The binder in this study, a nanobody, covered a largely helical surface of the ferric uptake regulation protein FUR from Clostridiaceae, where a tryptophan and a leucine lay among polar and charged side chains next to a loop. All structures and binding effects described here were predicted by computation, and none was measured.

Target sequence: MNIQLLLRQNGLKITKPRETILAILREADHGMDAEWIREQAVLRGIYINLSTVYRTLDLLEELNILEKFDLGDHRYNYVLKKDHHRHTLTCEICHKSVDMDCPMTKIEELINRETGFSIKEHHLELKGVCRECAQKKERNASSQKKGA

Starting nanobody: EVQLVESGGGLVEAGGSLRLSCVASGLTSSLYSMAWFRQVPGQEREFVSHINWKSGVTYYADSVKGRFTISRDNAKNAMYLQMNELKPDDTAVYYCAAEILIRRGGFYRYGDVFWGQGTQVTVSS

The two are predicted to dock like this:
Amino acid sequence: MNIQLLLRQNGLKITKPRETILAILREADHGMDAEWIREQAVLRGIYINLSTVYRTLDLLEELNILEKFDLGDHRYNYVLKKDHHRHTLTCEICHKSVDMDCPMTKIEELINRETGFSIKEHHLELKGVCRECAQKKERNASSQKKGA
Amino acid sequence: EVQLVESGGGLVEAGGSLRLSCVASGLTSSLYSMAWFRQVPGQEREFVSHINWKSGVTYYADSVKGRFTISRDNAKNAMYLQMNELKPDDTAVYYCAAEILIRRGGFYRYGDVFWGQGTQVTVSS
């Protein structure tokens, strides 16, 4: 990823805080909160106050360069957005389909936190029964039970 | 307990070279990054160089670019600083810093930054 090109393509001035924050996130293989990003900048000799970090992260998220999420600990984590893809859920009974955005960003972050693995690639295939067909199946099972 | 041990400091004439080493021991998790800082008495610590442990990406203060080279040995948990073309202005105590990832309750936290005791580098004119 070319950081200066990314900034220019999004109409952003190239500034030291923006370059530094994007470089830190590019090198991370997991989500980072704002305080950790600031600490990493300090460890690289670059002093960015916390308000500037938040303002930059908010801007980059608004532009869909970053994804922001809370993993249940009331701290927001940030990660560079990967290429979007979608997954299709198809009912095994009626064959209706629903598309959904890939849920794996949060799951990959959780796996990284638990195991230390950086997920490079995944394959997700989902099979199931839609709500309507599940209800019909339960009703049919109740009718057979009543039969003598 | 995490411990950082610097070595390789000493007295050298201007224009000379030194190689500093920092070995990390007692690690409870993987190193995330390591860095060199330096300090002249009465002044704040000054950034010298940084290396990301996994990627190997390096950063340098402008005052040392082209003269100093940071490197790592993953197997030994050791970091090195090759200092060439030394100047009297490089005279300082050089400190090794390391950050590890802390995993607590399934979460990554920014880890503590651990510091070594420092090694003196003196460059005579």

Residues were numbered sequentially along each chain, without an antibody numbering scheme. At the start, the nanobody's framework residues Phe37 and Phe47 rested against target Leu43, while its three binding loops, CDR1 to CDR3, reached target residues including Glu27, Asp29, Trp36, Gln40 and Arg44. Each step mutated the working design, the best one so far, and was compared with it.

## Step 1: Positions 101 and 107

Leu101→Arg and Phe107→Tyr, both in CDR3, were together predicted to be beneficial. Leu101 had leaned on target Trp36, whereas arginine hydrogen-bonded to target His30 and Asn112. Tyr107 kept the contact with target Arg113 and added Glu114. The new hydrogen bonds may have helped, though neither mutation was tested alone. Both entered the working design.

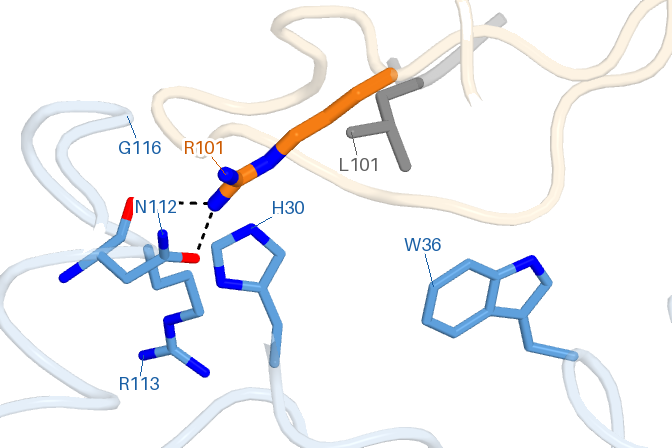
Leu101→Arg near target His30, Trp36 and Asn112, with the old side chain gray, the new one orange and target residues blue. Dashes in these pictures mark polar contacts in a single prediction; the description keeps to bonds found in a majority of the models.

## Step 2: Positions 32, 99, 101 and 107

Combining Tyr32→Val in CDR1 with Glu99→Asp, Arg101→Asn and Tyr107→Gln in CDR3 was predicted to weaken binding greatly. The variant could not be placed reliably on the target. Every side chain shrank, possibly costing Tyr32's packing and Glu99's hydrogen bonds, both involving target Trp36 and Gln40.

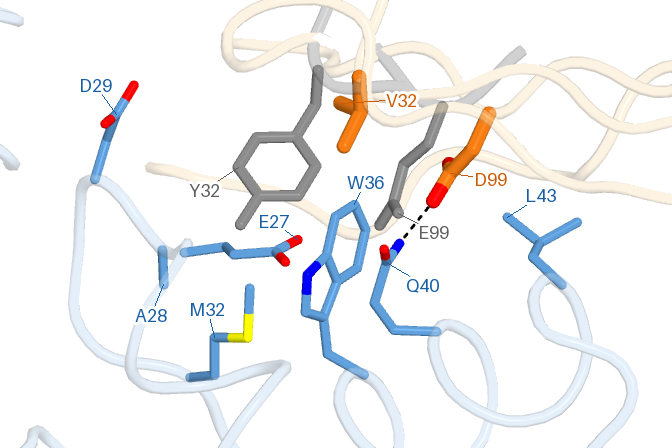
Glu99→Asp and Tyr32→Val beside target Met32, Trp36, Gln40 and Leu43.

## Step 3: Position 50

His50→Thr in CDR2 was predicted to be strongly deleterious. Histidine had lain against target Leu43 and Arg44. No dependable binding geometry emerged, but the short, branched threonine may have been unable to fill the ring's space.

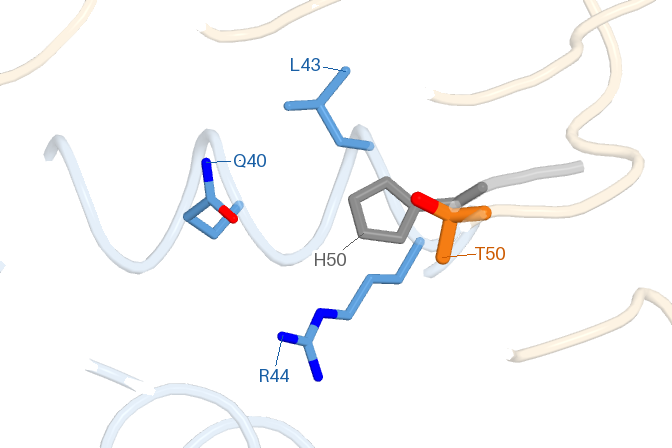
His50→Thr with target Gln40, Leu43 and Arg44.

## Step 4: Position 59

With Tyr59→Met in CDR2, predicted binding was much weaker, and the binder's placement was uncertain. Tyrosine had hydrogen-bonded to target Glu27 and Arg44 while lying along the arginine. Methionine has neither a hydroxyl nor a flat ring, which probably compromised both roles.

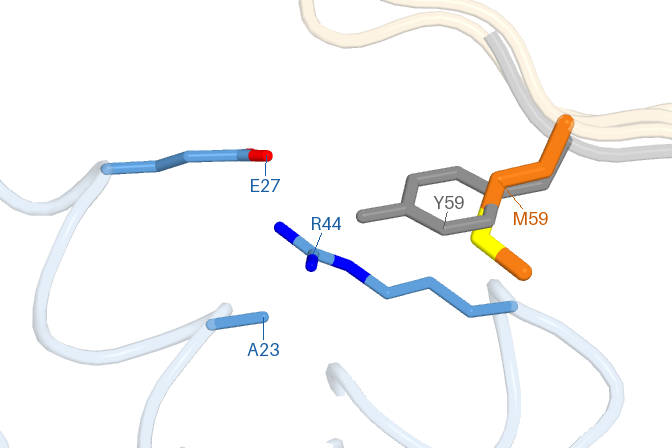
Tyr59→Met near target Ala23, Glu27 and Arg44.

## Step 5: Position 113

The CDR3 variant Val113→Met was predicted to bind far more weakly. Valine had touched target Leu43. A longer, more flexible chain may have fitted poorly there, although no trustworthy complex was available to show this.

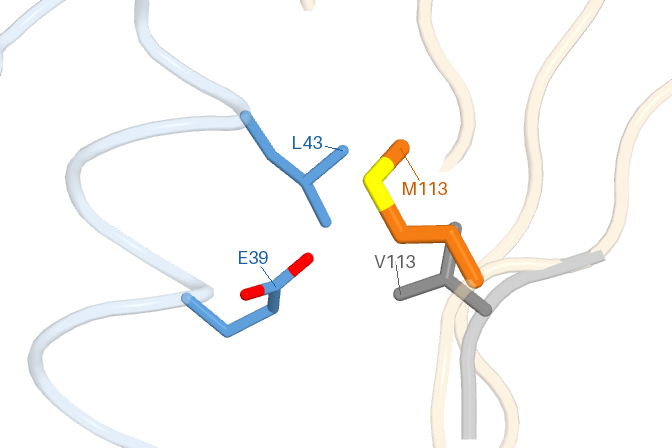
Val113→Met laid onto the earlier design's pose, beside target Glu39 and Leu43.

## Step 6: Positions 57, 99, 106 and 108

Val57→Leu in CDR2, with Glu99→Ile, Gly106→Gln and Tyr108→Glu in CDR3, was predicted to be highly deleterious and left the binding geometry unresolved. Val57 had contacted target Glu27, Glu99 had bonded to Trp36 and Gln40, and Gly106 had no regular partner. Tyr108 had lain against target Glu114, so a glutamate there might have been repelled, but no single mutation could be blamed.

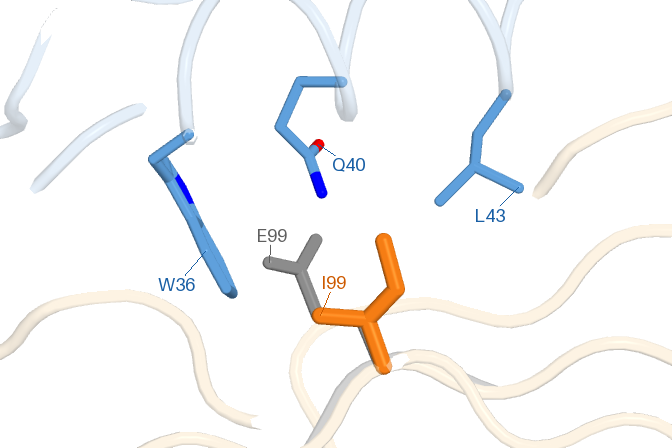
Glu99→Ile among target Trp36, Gln40 and Leu43.

## Step 7: Position 113

Val113→Tyr was predicted to weaken binding sharply, and no reliable complex emerged. Together with the methionine result, this suggested limited room beside target Leu43, where a compact valine had sat.

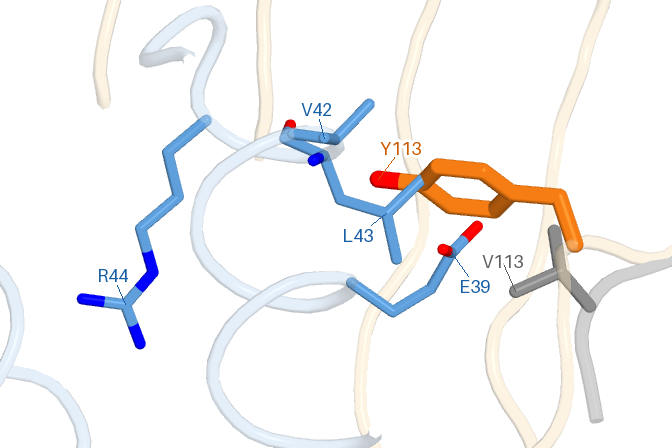
Val113→Tyr overlaid on the earlier design's pose, near target Glu39, Val42 and Leu43.

## Step 8: Positions 101 and 108

Arg101→Lys with Tyr108→Pro made predicted binding much weaker, with no convincing placement. Lysine kept the charge but lacked the guanidinium group of Arg101, which had bonded to target His30 and Asn112. Proline restricts the backbone and lacks an amide hydrogen, so it may have disrupted Tyr108's main-chain hydrogen bond with target Arg113.

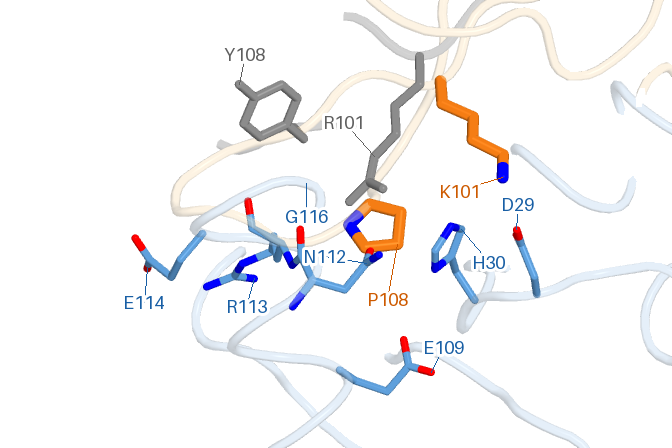
Tyr108→Pro and Arg101→Lys laid onto the earlier design's pose, with target His30, Asn112 and Arg113.

## Step 9: Position 110

Tyr110→Met in CDR3 was predicted to strengthen binding greatly. Tyrosine had hydrogen-bonded to target His30 and touched Trp36, whereas methionine lay against Trp36 and Glu39. Elsewhere, binder Ser33 gained a hydrogen bond to target Gln40 and binder Arg101 a salt bridge to Asp29, while bonds to target Asn112 and Arg113 disappeared. Binder Lys54 also no longer sat near the like-charged target Lys120. The flexible methionine may have let the loops settle better against the helix. It joined the working design.

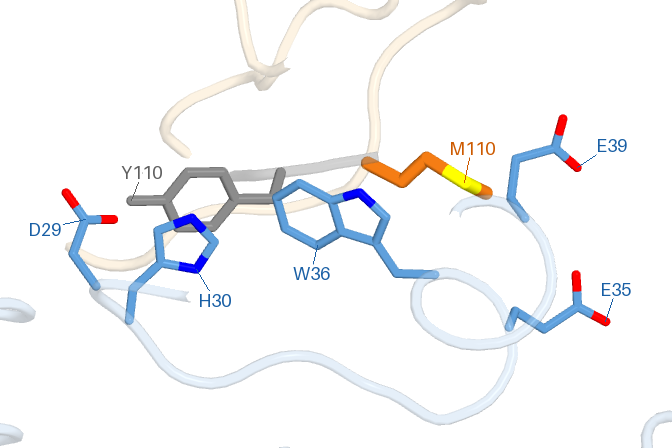
Tyr110→Met beside target His30, Trp36 and Glu39.

## Step 10: Position 33

Ser33→Lys in CDR1 was predicted to be strongly deleterious. Lysine still bonded to target Gln40 and added a salt bridge to Glu27, but approached the positive Arg44. The binder shifted, and its Tyr32, Phe47 and His50 lost packing against target Gln40, Gly45 and Leu43, respectively. The salt bridge apparently could not repay those costs.

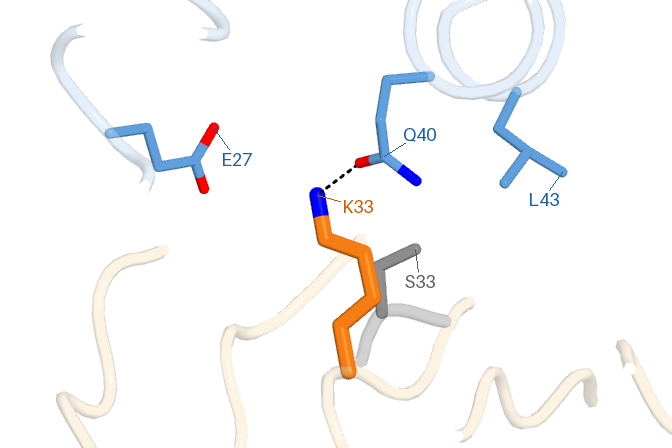
Ser33→Lys with target Glu27, Gln40 and Leu43.

## Step 11: Position 99

With Glu99→Ile alone, predicted binding was far weaker. Isoleucine preserved the packing against target Trp36 and Leu43 but lost the hydrogen bonds to Trp36 and Gln40, and binder Val113 lost touch with target Glu39. Those hydrogen bonds seemed important in this setting.

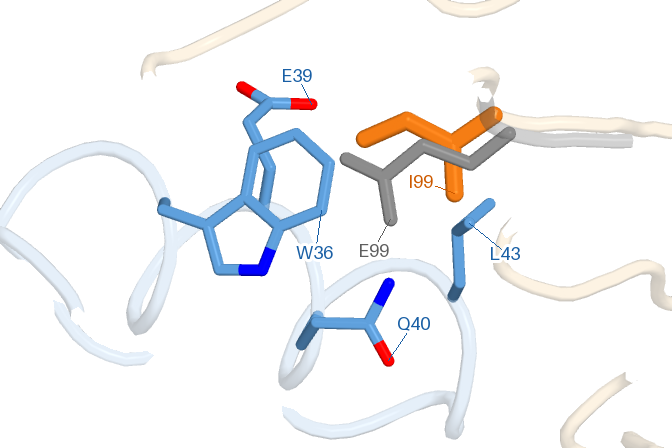
Glu99→Ile near target Trp36, Glu39, Gln40 and Leu43.

## Step 12: Positions 59 and 113

A variant carrying Tyr59→Lys and Val113→Asn was predicted to bind much more weakly and had no well-defined orientation. Lysine may have been repelled by target Arg44, a former partner of the tyrosine, while polar asparagine probably suited target Leu43 less than valine had.

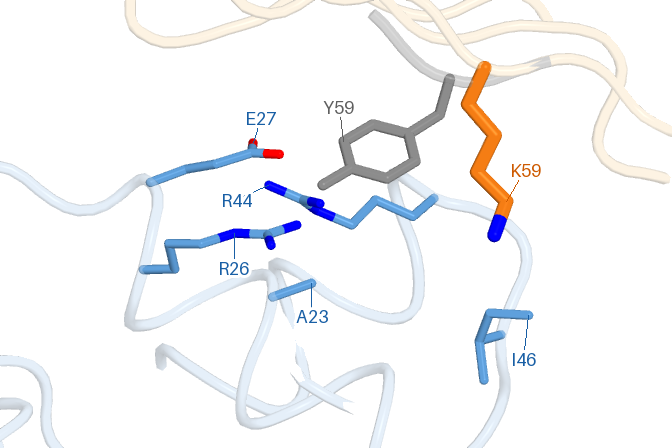
Tyr59→Lys beside target Arg26, Glu27 and Arg44.

## Step 13: Positions 32, 99, 101 and 107

Tyr32→Phe, Glu99→Ile, Arg101→Glu and Tyr107→Phe were jointly predicted to strengthen binding. Phe32 retained the contacts with target Met32, Trp36 and Gln40, and Ile99 lay against Glu39 and Leu43. Glu101 gave up the salt bridge to target Asp29 but still bonded to His30, while Phe107 touched target Arg113 as well as Leu71.

Binder Ala35 and Ala97 now met target Leu43, and binder His50 hydrogen-bonded to Gln40, perhaps replacing the bond from Glu99. This could explain why a mutation predicted to be deleterious alone was tolerated in company, although individual contributions remained unknown. All four entered the working design.

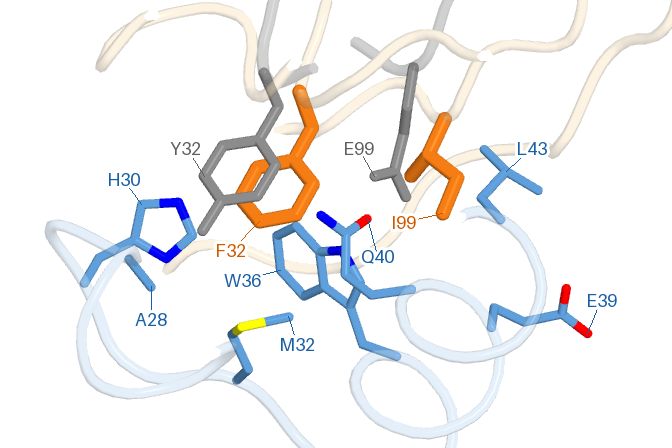
Tyr32→Phe and Glu99→Ile among target Met32, Trp36, Glu39, Gln40 and Leu43.

## Step 14: Positions 97 and 98

Ala97→Asp and Ala98→Met, at the base of CDR3, were predicted to be severely deleterious. Ala97 had contacted target Leu43, which Ala98 only grazed. Burying a charge or adding bulk there was a plausible cause, but the modelled complex was too uncertain to tell.

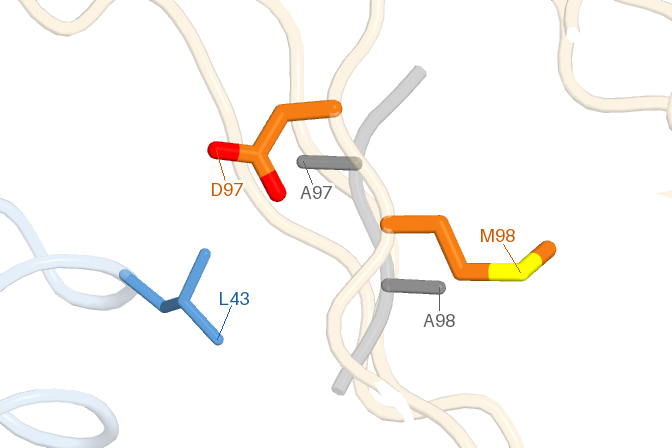
Ala97→Asp and Ala98→Met next to target Leu43.

## Step 15: Position 54

Lys54→Asn in CDR2 was predicted to be neutral. A hydrogen bond replaced the salt bridge to target Asp29, suggesting that the charge was dispensable. The working design kept lysine.

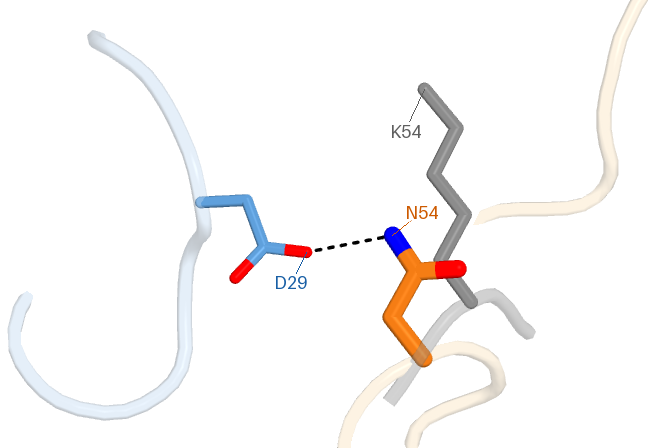
Lys54→Asn beside target Asp29.

## Step 16: Positions 32 and 54

Phe32→Met with Lys54→Arg was predicted to weaken binding greatly and gave no credible binding geometry. Arginine could in principle have kept the salt bridge to target Asp29, so losing the ring against target Met32, Trp36 and Gln40 seemed the likelier, though unproven, cause.

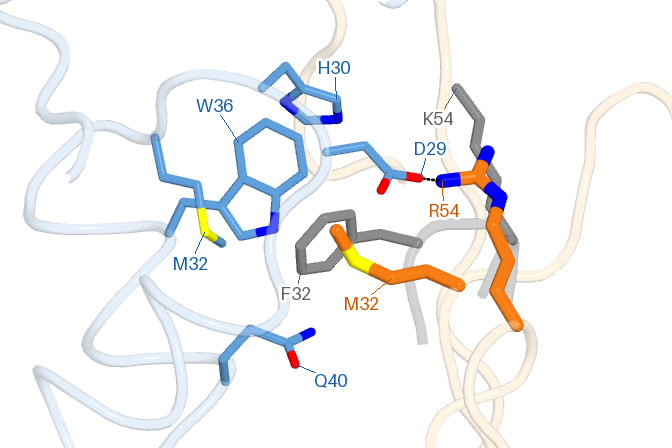
Phe32→Met and Lys54→Arg with target Asp29, Met32, Trp36 and Gln40.

## Step 17: Positions 54 and 109

Lys54→Asn paired with Arg109→Ala in CDR3 left predicted binding about unchanged. Asn54 only brushed target Asp29, and position 109 made marginal contact with target Trp36 before and after. Neither positive charge appeared essential, and the working design stayed as it was.

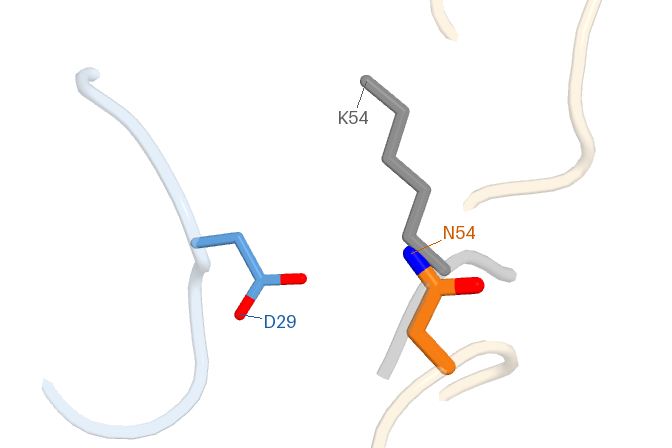
Lys54→Asn near target Asp29.

## Step 18: Positions 32, 103, 106 and 110

Phe32→Thr, with Arg103→Gln, Gly106→Glu and Met110→Phe in CDR3, made predicted binding far weaker. Thr32 bonded to target Gln40 but lost Met32, and Gln103 lost arginine's hydrogen bond to the backbone of target Arg113. Glu106 approached the like-charged target Glu114, while Phe110 lacked methionine's close packing against target Trp36 and Glu39. The binder also shifted, breaking His50's bond to target Gln40. Any of these changes could have contributed.

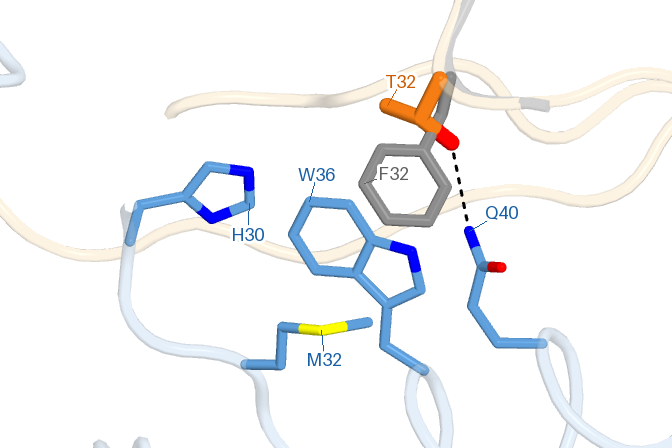
Phe32→Thr among target His30, Met32, Trp36 and Gln40.

## The resulting design

The best design came from step 13 and was predicted to bind far more tightly than the starting nanobody. Its net mutations were Tyr32→Phe, Glu99→Ile, Leu101→Glu and Tyr110→Met, as position 107 had returned to phenylalanine.

Final sequence: EVQLVESGGGLVEAGGSLRLSCVASGLTSSLFSMAWFRQVPGQEREFVSHINWKSGVTYYADSVKGRFTISRDNAKNAMYLQMNELKPDDTAVYYCAAIIEIRRGGFYRMGDVFWGQGTQVTVSS

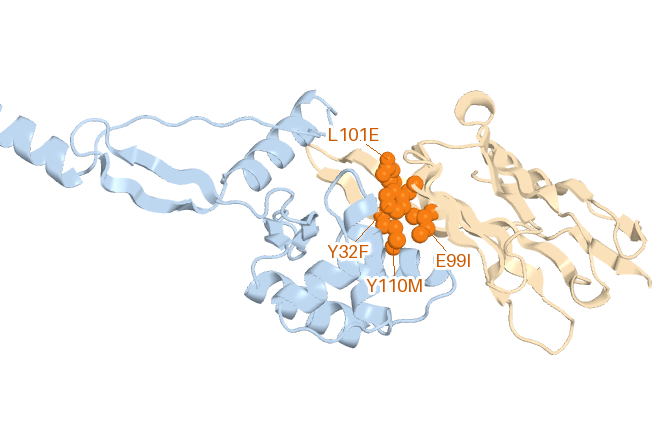
The whole final complex, with the target pale blue, the binder pale orange and side chains that differ from the start as orange spheres.

The predictions favored enclosing target Leu43 with the binder's rings at Phe37, Phe47 and His50 and its aliphatic Ala35, Ala97 and Ile99. Against target Trp36, they favored an aromatic residue at binder position 32 and a flexible methionine at 110, the only gain traced to a single mutation. Around this core, binder Ser33 and His50 hydrogen-bonded to target Gln40, Tyr59 to Glu27 and Arg44, and Glu101 to His30. Binder positions 54 and 109 tolerated losing their charge.

The predictions argued against lysine at binder position 33, removing the rings at 50 or 59, enlarging Val113 and, less certainly, adding charge or bulk at 97 and 98. They accepted isoleucine at 99 only with accompanying mutations, in a complex where target Gln40 had gained another hydrogen-bond partner.